Designing a minibinder against the repressor AllR

The target is AllR, a helix-turn-helix transcriptional repressor from Pseudomonadota. The site is formed mainly by two stretches of its chain, partly helix and partly loop, where nonpolar side chains lie among charged ones. The binder is a helical protein of 75 residues. Nothing here has been tested in an assay: the structures and all effects on binding are model predictions.

Target sequence: MNSYSKMLGVLDLFSPECLQLTTDAIAERTGLSRATVYRYVRDLCESGLLSRGDNGYVLGARIIELDWMMRQYDPLLRAGRSLMHELSQETGLAVFASVFFESRIINTHIDDPNDTYQFAFGRGRPLPVFRGAQSKVLIAHQKGRRLRRLFDEQIATDPGNQLDWASFARASKKIRNDGYCITHDEVNPGLTGIAAPIITPDNHNLVGSISAVGASHKFELLRADTVIEKVIDTANRIAANLRRRHRPADGVEKEPEHPQHSRGLALSRSGASV

Starting binder: MKKLEINYENVIKHLKKNLKKFIAAARKGKSGPEAEEVGQKFRKMLKDLLQIAKNNGVDPEDIRSKLKKALKEEK

Predicted starting complex, target first:
């Protein structure tokens, strides 16, 4: 791991359980010298990624500014914000958009008619990869090698997990076949969640998930099959909007977002070279 | 597009369950806080139901009529 990666790794020390860090705590947790920690913290503060707090360092306001810019260009939010609001209004349930990145799952949007879950589960909130409908739907759509790695590293090692790989793979296949997942009491007691994946129809790309979540007694006021159908329909309509918004000019989708090294795969689908 | 449907059977079950809990609390000489809690849960359920109906273009009086009919038939 190079020096730049080690410096950025200081940000990984922050968690919901640890929102402020001293230089001593950073040095202890990383094994870095105090001189190195001082340099990294200084540079992170100068960039605005850290800031001085009451008794140490906290995440800095540059992160809020970057998030504001992300929201302006977030294709999922642009394609889905009004559709998620419709679903929330129709069901009376909280509606979440969630994404999978770097073996993590986070909520990126919430529409909650009663503001019950906004502070606990809103944008940026990390989710367990093995609990809840939104996480299970995203995990179930991971490719086989990545699905196995996630199972081995994060799910098999969890003391609450009772599934071996074969059972987990079957459950994941069922979710893919069903097109949704419903869970009861997995993240919080008394909550029910229904989630569906957002998959673009042209290239089968998993963009994220849409879920409806609320108190189980509130779910029981509605016929579950109709709520499931609405969640799936919302996810599909968002996926359709994503396709439309990304193809205005040339009718050919852009290559995956990747560092320039992946551009060596110049249109392997052309009939001439591959 | 499929429309959301209210589960009237479950709504009626919850109404009856809450009524049974209230009667049981009164028979045991428990009153005030427990009775008020049951009443608050019932009002919240109805409020949620009516809001869902409003947001889906369902006339609240149609819901009230269906509930009255179902409770009357269960005498």
């Amino acid at each position: 791991m190079n020096s730049y990666s080690k410096m950025l790794g200081v940000l990984d020390l922050f968690s919901p359980e640890c929102l402020q860090l001293t230089t001593d705590a950073i040095a202890e947790r990383t094994g870095l010298s105090r001189a190195t920690v001082y340099r990294y913290v200084r540079d992170l503060c100068e960039s605005g990624l850290l800031s001085r707090g009451d008794n140490g360092y906290v995440l800095g306001a540059r992160i809020i500014e970057l998030d504001w810019m992300m929201r302006q260009y977030d294709p999922l939010l642009r394609a889905g914000r009004s559709l998620m609001h419709e679903l929330s209004q129709e069901t009376g349930l909280a509606v979440f958009a969630s994404v999978f990145f770097e073996s993590r799952i986070i909520n990126t949007h919430i529409d909650d008619p009663n503001d019950t879950y906004q502070f606990a589960f809103g944008r940026g909130r990390p989710l367990p990869v093995f609990r809840g409908a939104q996480s299970k739907v995203l995990i179930a759509h991971q490719k086989g090698r990545r699905l196995r790695r996630l199972f081995d590293e994060q799910i098999a090692t969890d003391p609450g997990n009772q599934l071996d790989w074969a059972s987990f793979a079957r459950a994941s296949k069922k979710i893919r076949n069903d097109g949704y997942c419903i869970t009861h009491d997995e993240v919080n007691p008394g909550l029910t969640g229904i989630a569906a994946p957002i998959i673009t129809p042209d290239n089968h790309n998993l963009v994220g998930s849409i879920s409806a979540v609320g108190a189980s007694h509130k779910f029981e006021l509605l016929r579950a099959d109709t709520v499931i159908e609405k969640v799936i329909d919302t996810a599909n309509r968002i996926a359709a909007n994503l396709r439309r918004r990304h193809r205005p000019a040339d009718g050919v989708e852009k290559e995956p977002e990747h560092p320039q090294h992946s551009r060596g795969l110049a249109l392997s689908r052309s009939g001439a070279s591959v | 597009m499929k429309k959301l449907e209210i589960n009237y059977e479950n709504v009626i079950k919850h109404l009856k369950k809450n009524l049974k809990k209230f009667i049981a609390a009164a028979r045991k000489g428990k009153s005030g806080p427990e009775a008020e809690e049951v009443g608050q849960k019932f009002r919240k359920m109805l409020k949620d139901l009516l809001q869902i109906a409003k947001n889906n273009g369902v006339d609240p009086e149609d819901i009230r009529s269906k509930l009255k009919k179902a409770l009357k038939e269960e005498k």

Residues numbered up to 75 below belong to the binder, and all higher numbers belong to the target. At the start, the binder's N-terminal loop runs along the target from L221 to K230, with L4 resting on E90, T91, T226, V227 and K230. The binder's first helix meets E220 and L221, and its second meets Q89 to T91, K218, L221 and L222. Each variant is made from the best design so far and compared with it.

Applied to the starting binder, E5F, I6V and N7S are predicted to be detrimental to binding. F5 gives up the glutamate's salt bridge with R223 and lies on the patch around T91 and T226, while L4 loses E90 and T91. S7 keeps its backbone hydrogen bond to L221 but no longer packs against L222 and R223, and V6 remains marginal. The lost packing may contribute, though no substitution is tested alone.

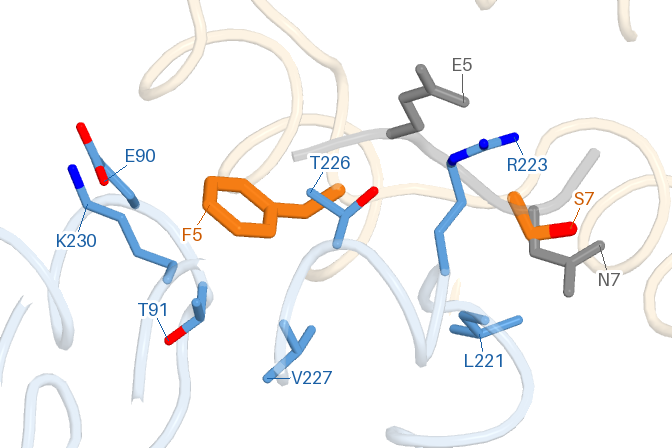
E5F and N7S near T91, L221, R223 and T226, with old side chains gray, new ones orange and target residues blue. Throughout, dashed lines are the polar contacts of just the one model drawn; some don't hold up in repeat predictions, and the text doesn't count them.

The predicted effect of E5D with D48L is negative. The shorter D5 keeps the salt bridge with R223 but stops packing on T226, and L4 trades K230 for L222. L48 still lies against K218, now without a charge to complement it. Keeping the R223 salt bridge is evidently not enough to preserve the modelled interaction.

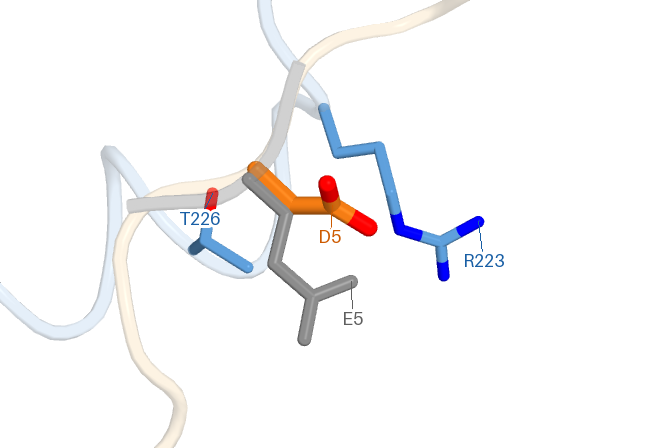
E5D beside target residues R223 and T226.

L4M, E5F and L49F together give a worse predicted binder. The model finds no reliable placement for it, so the new contacts are unknown. The substitutions replace the well-packed L4, remove the charge facing R223 and enlarge a residue at the edge of L221, and any of these could be responsible.

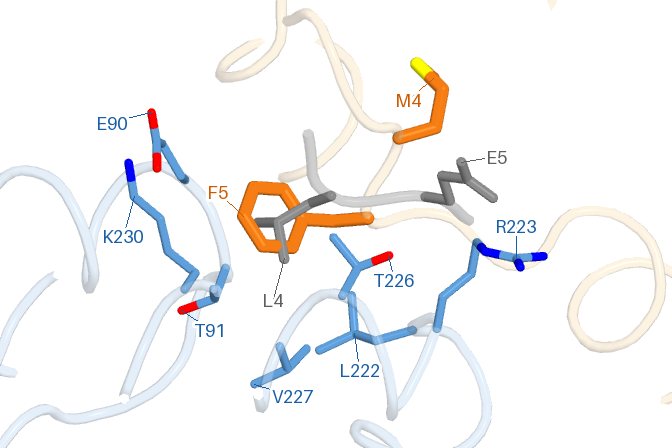
E5F and L4M with target residues T91, R223, T226, V227 and K230.

K2N and N10Y are predicted to be about neutral for binding. N2 keeps the backbone hydrogen bond to K230 but loses the packing on E229. Y10 exchanges a hydrogen bond to the E220 backbone for packing on E220 and L221. N7 picks up a bond to that backbone, while H14 loses its own to E220. Gains and losses seem to cancel, and the starting design stays.

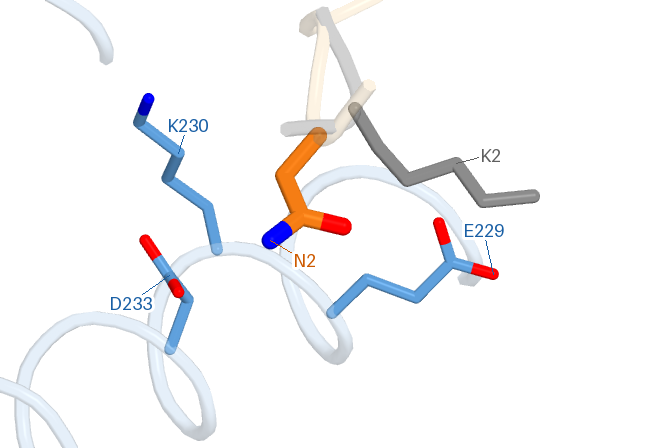
K2N near target residues E229, K230 and D233.

The effect of M1S, E5I and N7D on predicted binding is positive, and this variant becomes the best design so far. I5 keeps the backbone hydrogen bond with R223 and packs on T91, T226 and K230, largely taking over from L4, which now makes a backbone bond to T226. Threonine methyl groups and the long stem of a lysine offer nonpolar surface that suits isoleucine. F5 reached this patch too, in a variant that fared worse, so side-chain shape or the accompanying substitutions probably matter.

D7 retains the asparagine's contacts and brings a negative charge near R223. K3 gains a salt bridge with E229, while S1 has no lasting contact. The credit belongs to the set as a whole.

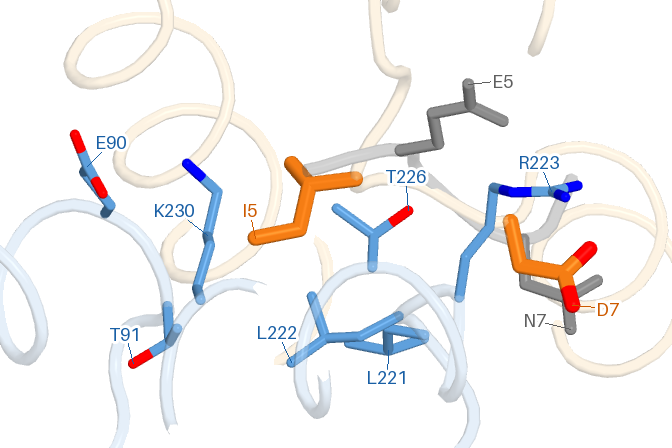
E5I and N7D with target residues T91, L221, L222, R223, T226 and K230.

L4F with I6P yields a far worse predicted binder, with no dependable pose. I6 only grazed the target, but it sits between I5 and D7, which both bond to the target through their backbones. Proline restricts backbone shape and could distort that stretch, although the bulky F4 may also interfere.

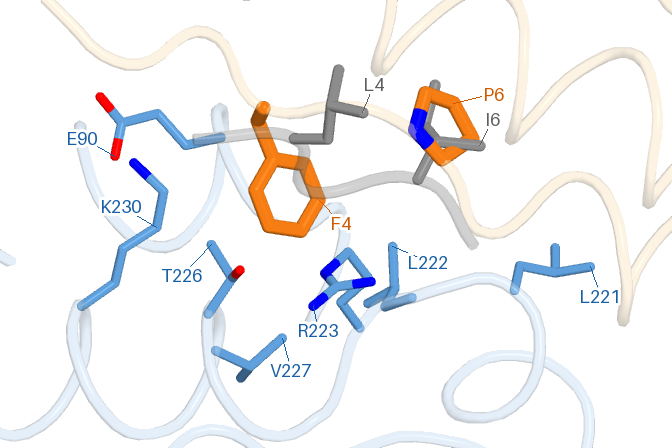
L4F and I6P laid onto the earlier design's pose, near target residues L221, R223, T226 and K230.

D48P and I52M are predicted to be strongly detrimental, and the model cannot settle on a complex. Both lie in the second helix, where D48 met K218 and I52 packed on T91 and L222. Proline cannot donate the backbone hydrogen bond a helix needs, so a disturbed helix is a plausible cause. Methionine's own effect is unresolved.

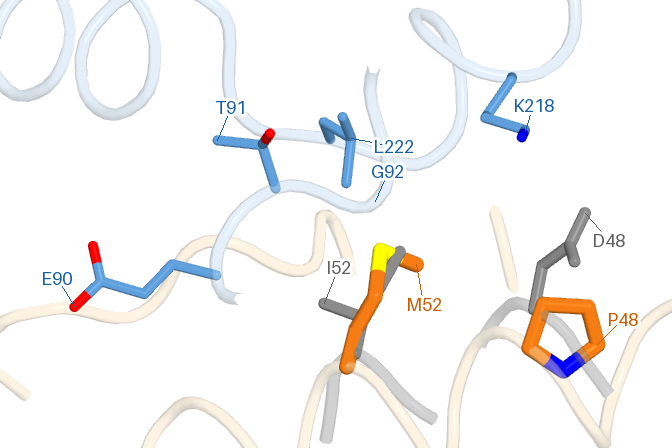
I52M and D48P with target residues T91, K218 and L222.

The computed effect of K3F, I52P and N56L is strongly negative, again without a trustworthy pose. F3 cannot form the salt bridge with E229, and the L56 side chain cannot hydrogen bond to the E90 backbone as asparagine did. P52 puts a helix breaker in place of a packing residue. Each is a possible cause.

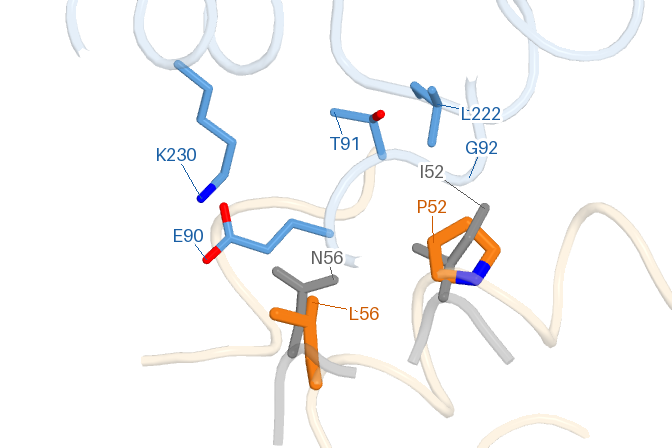
N56L and I52P laid onto the earlier design's pose, near target residues E90, T91 and L222.

I6T plus D7K makes a much worse binder in the model, which cannot place it reliably. D7 lay against L222 and R223, so lysine would bring a positive charge next to the target's arginine. Repulsion is a reasonable inference, though the more polar T6 could alter the loop as well.

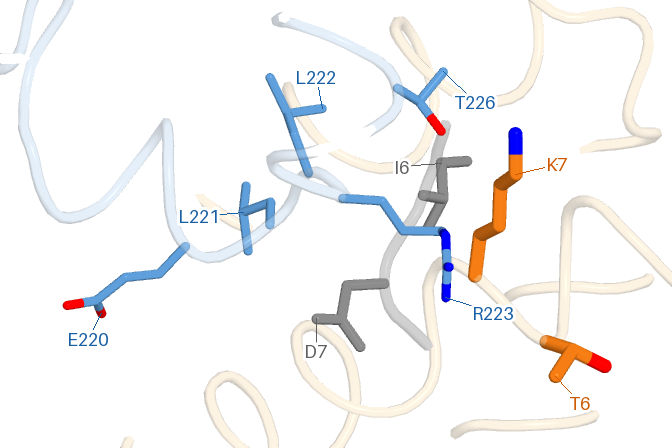
D7K and I6T laid onto the earlier design's pose, near target residues L221, L222 and R223.

Applied to the best design so far, D62E and L71K are predicted to be roughly neutral. Both lie in the third helix and have no steady contact with the target before or after, which fits the outcome. Neither is kept.

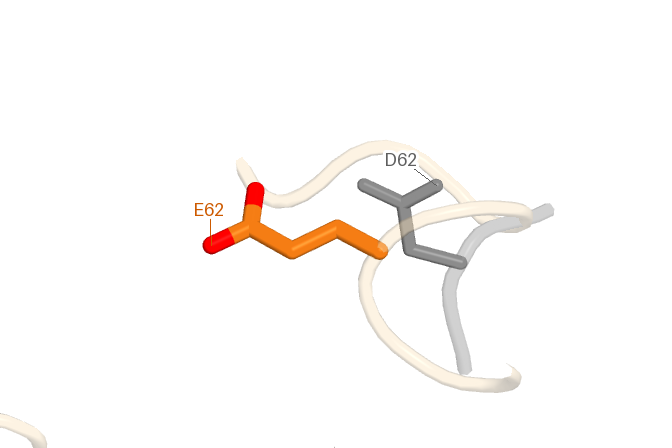
D62E, with no target residue close enough to be drawn.

The effect of L4P and H14L on modelled binding is positive, and both are carried forward. P4 keeps the backbone hydrogen bond to T226. L14 loses histidine's hydrogen bond to E220 and only brushes E220 and L221. K3 switches its salt bridge from E229 to D225, which also brings it near the like charge of R223. These contacts do not clearly explain the gain. Proline may stiffen the loop in a useful shape, and leucine may stabilize the first helix.

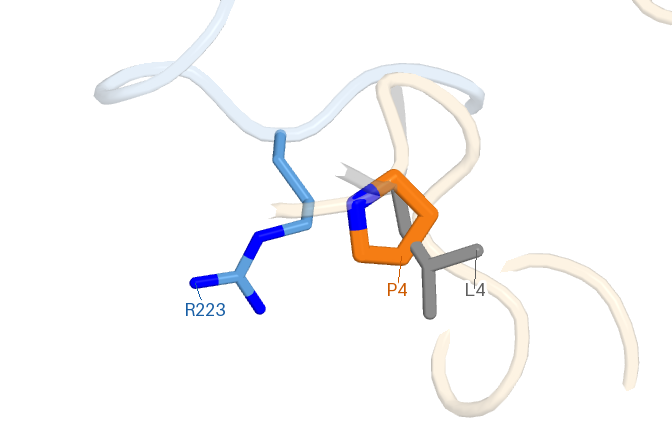
L4P beside target residue R223.

K3N, I5Q and I6M produce a far worse predicted binder with no convincing pose. N3 lacks the charge that paired with D225, and Q5 puts a polar amide where isoleucine packed on T91, T226 and K230. Losing that nonpolar anchor is a plausible explanation, but it cannot be separated from the changes at positions 3 and 6.

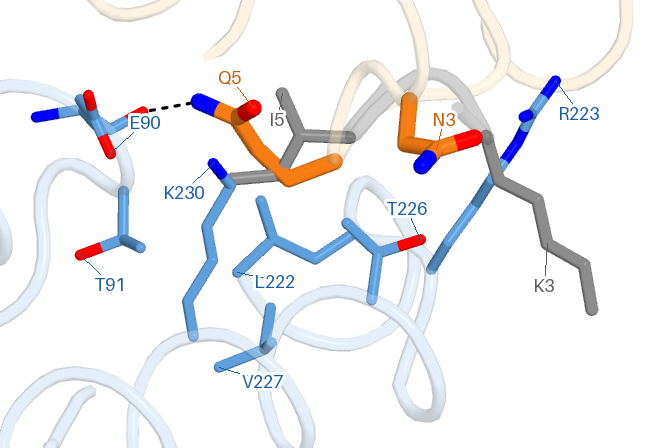
I5Q and K3N with target residues T91, R223, T226, V227 and K230.

N55G and D59S are predicted to be beneficial, and this variant is now the best design so far. G55 gives up packing on Q89 and a hydrogen bond to its backbone, and position 59 stays clear of the target. The gains appear elsewhere on the second helix: D48 forms a salt bridge with K218, Q51 hydrogen bonds to N114, and I52 packs on L221. P4 meanwhile loses its bond to T226. Removing the side chain at 55 may let the helix settle differently, though S59 could contribute indirectly.

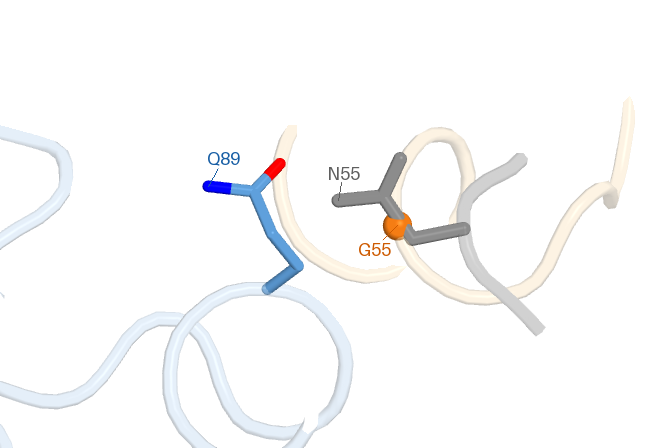
N55G beside target residue Q89.

The predicted effect of E34A, K41A and D62E is about neutral. Positions 34 and 41 in the second helix, like 62 in the third, make no lasting target contact with either side chain. Their charges appear to matter little to this interface, and the design is left as it was.

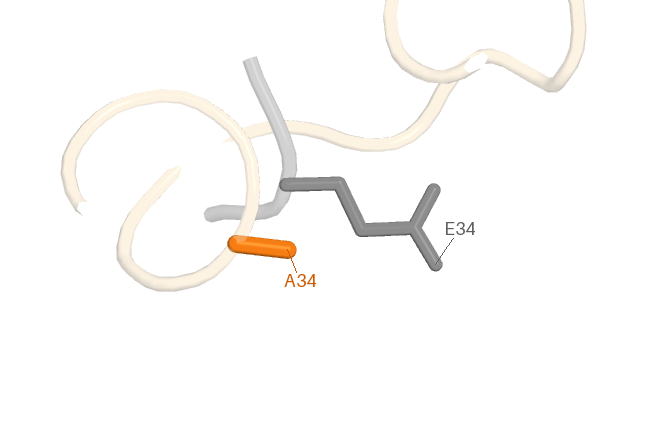
E34A, with no target residue near enough to show.

P4L, D7S and V11D give a much worse predicted binder that the model cannot position with confidence. V11 packed on L221, and aspartate would press a charge against that leucine, near the acidic E220. Serine at 7 packed less when tried earlier. Leucine at 4 was compatible with a pose in previous designs, so suspicion falls more on the other substitutions, without proof.

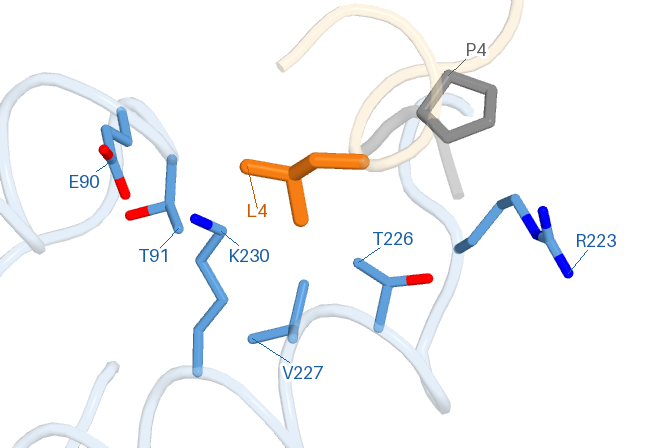
P4L with target residues T91, R223, T226, V227 and K230.

G29A, K41G and D62E are predicted to leave binding about the same. They fall in a loop, the second helix and the third helix, all without steady target contacts before or after. Even a helical glycine at 41 seems tolerated, but the substitutions are not kept.

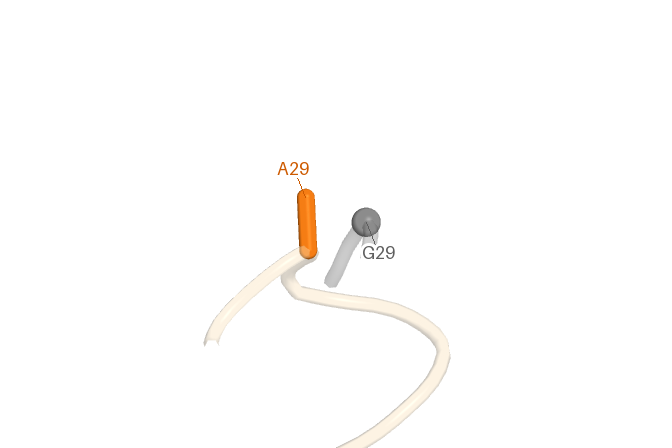
G29A, with no target residue within drawing range.

The computed effect of E36Q with V58I is also about neutral. One removes a charge from the second helix and the other slightly enlarges a loop residue. Neither position engages the target in either form, and the best design so far stands.

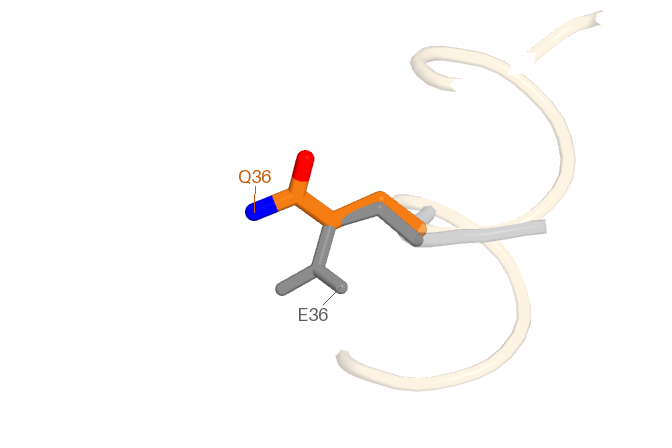
E36Q, with no target residue close enough to appear.

The best design overall is the variant that introduced N55G and D59S, which also carries M1S, E5I, N7D, L4P and H14L. It is predicted to bind far better than the starting design, and the model is confident of its interface.

Final binder: SKKPIIDYENVIKLLKKNLKKFIAAARKGKSGPEAEEVGQKFRKMLKDLLQIAKGNGVSPEDIRSKLKKALKEEK

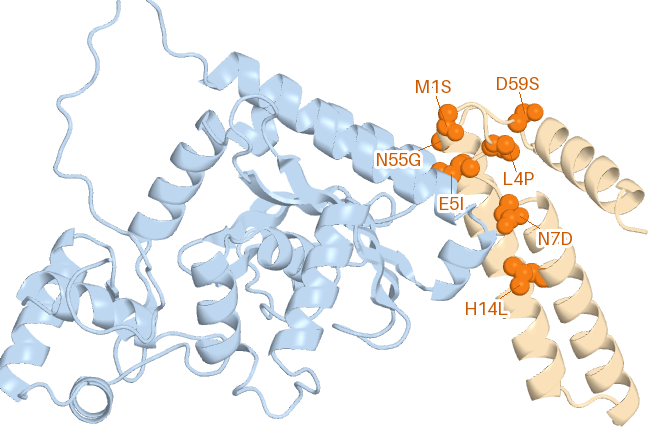
The whole final complex, with the target pale blue, the binder pale orange and side chains that differ from the start as orange spheres.

For this target, the predictions favor a loop held by backbone hydrogen bonds, from binder position 5 to R223 and from position 7 to L221. Position 5 does best in designs with isoleucine, a branched nonpolar side chain that finally packs on T91, L222, T226, V227 and K230. The favored loop also has aspartate at 7 against L222 and R223, lysine at 3 paired with D225, and proline at 4.

From the helices, the predictions favor nonpolar side chains around the target's leucines: V11 and M45 on L221, and I52 on both L221 and L222. L14 rests on E220 and K44 on H217. Polar partners complete the rim, with D48 paired to K218, Q51 bonded to N114, and N10 and N56 bonded to the backbones of E220 and E90. Position 55 needs no side chain in the favored design.

The predictions disfavor variants with proline at 6, 48 or 52, lysine or serine at 7, aspartate at 11, or phenylalanine, aspartate or glutamine at 5. These substitutions all came in combinations, so they are warnings about likely causes. The variants that change only positions away from the interface offer little predicted gain.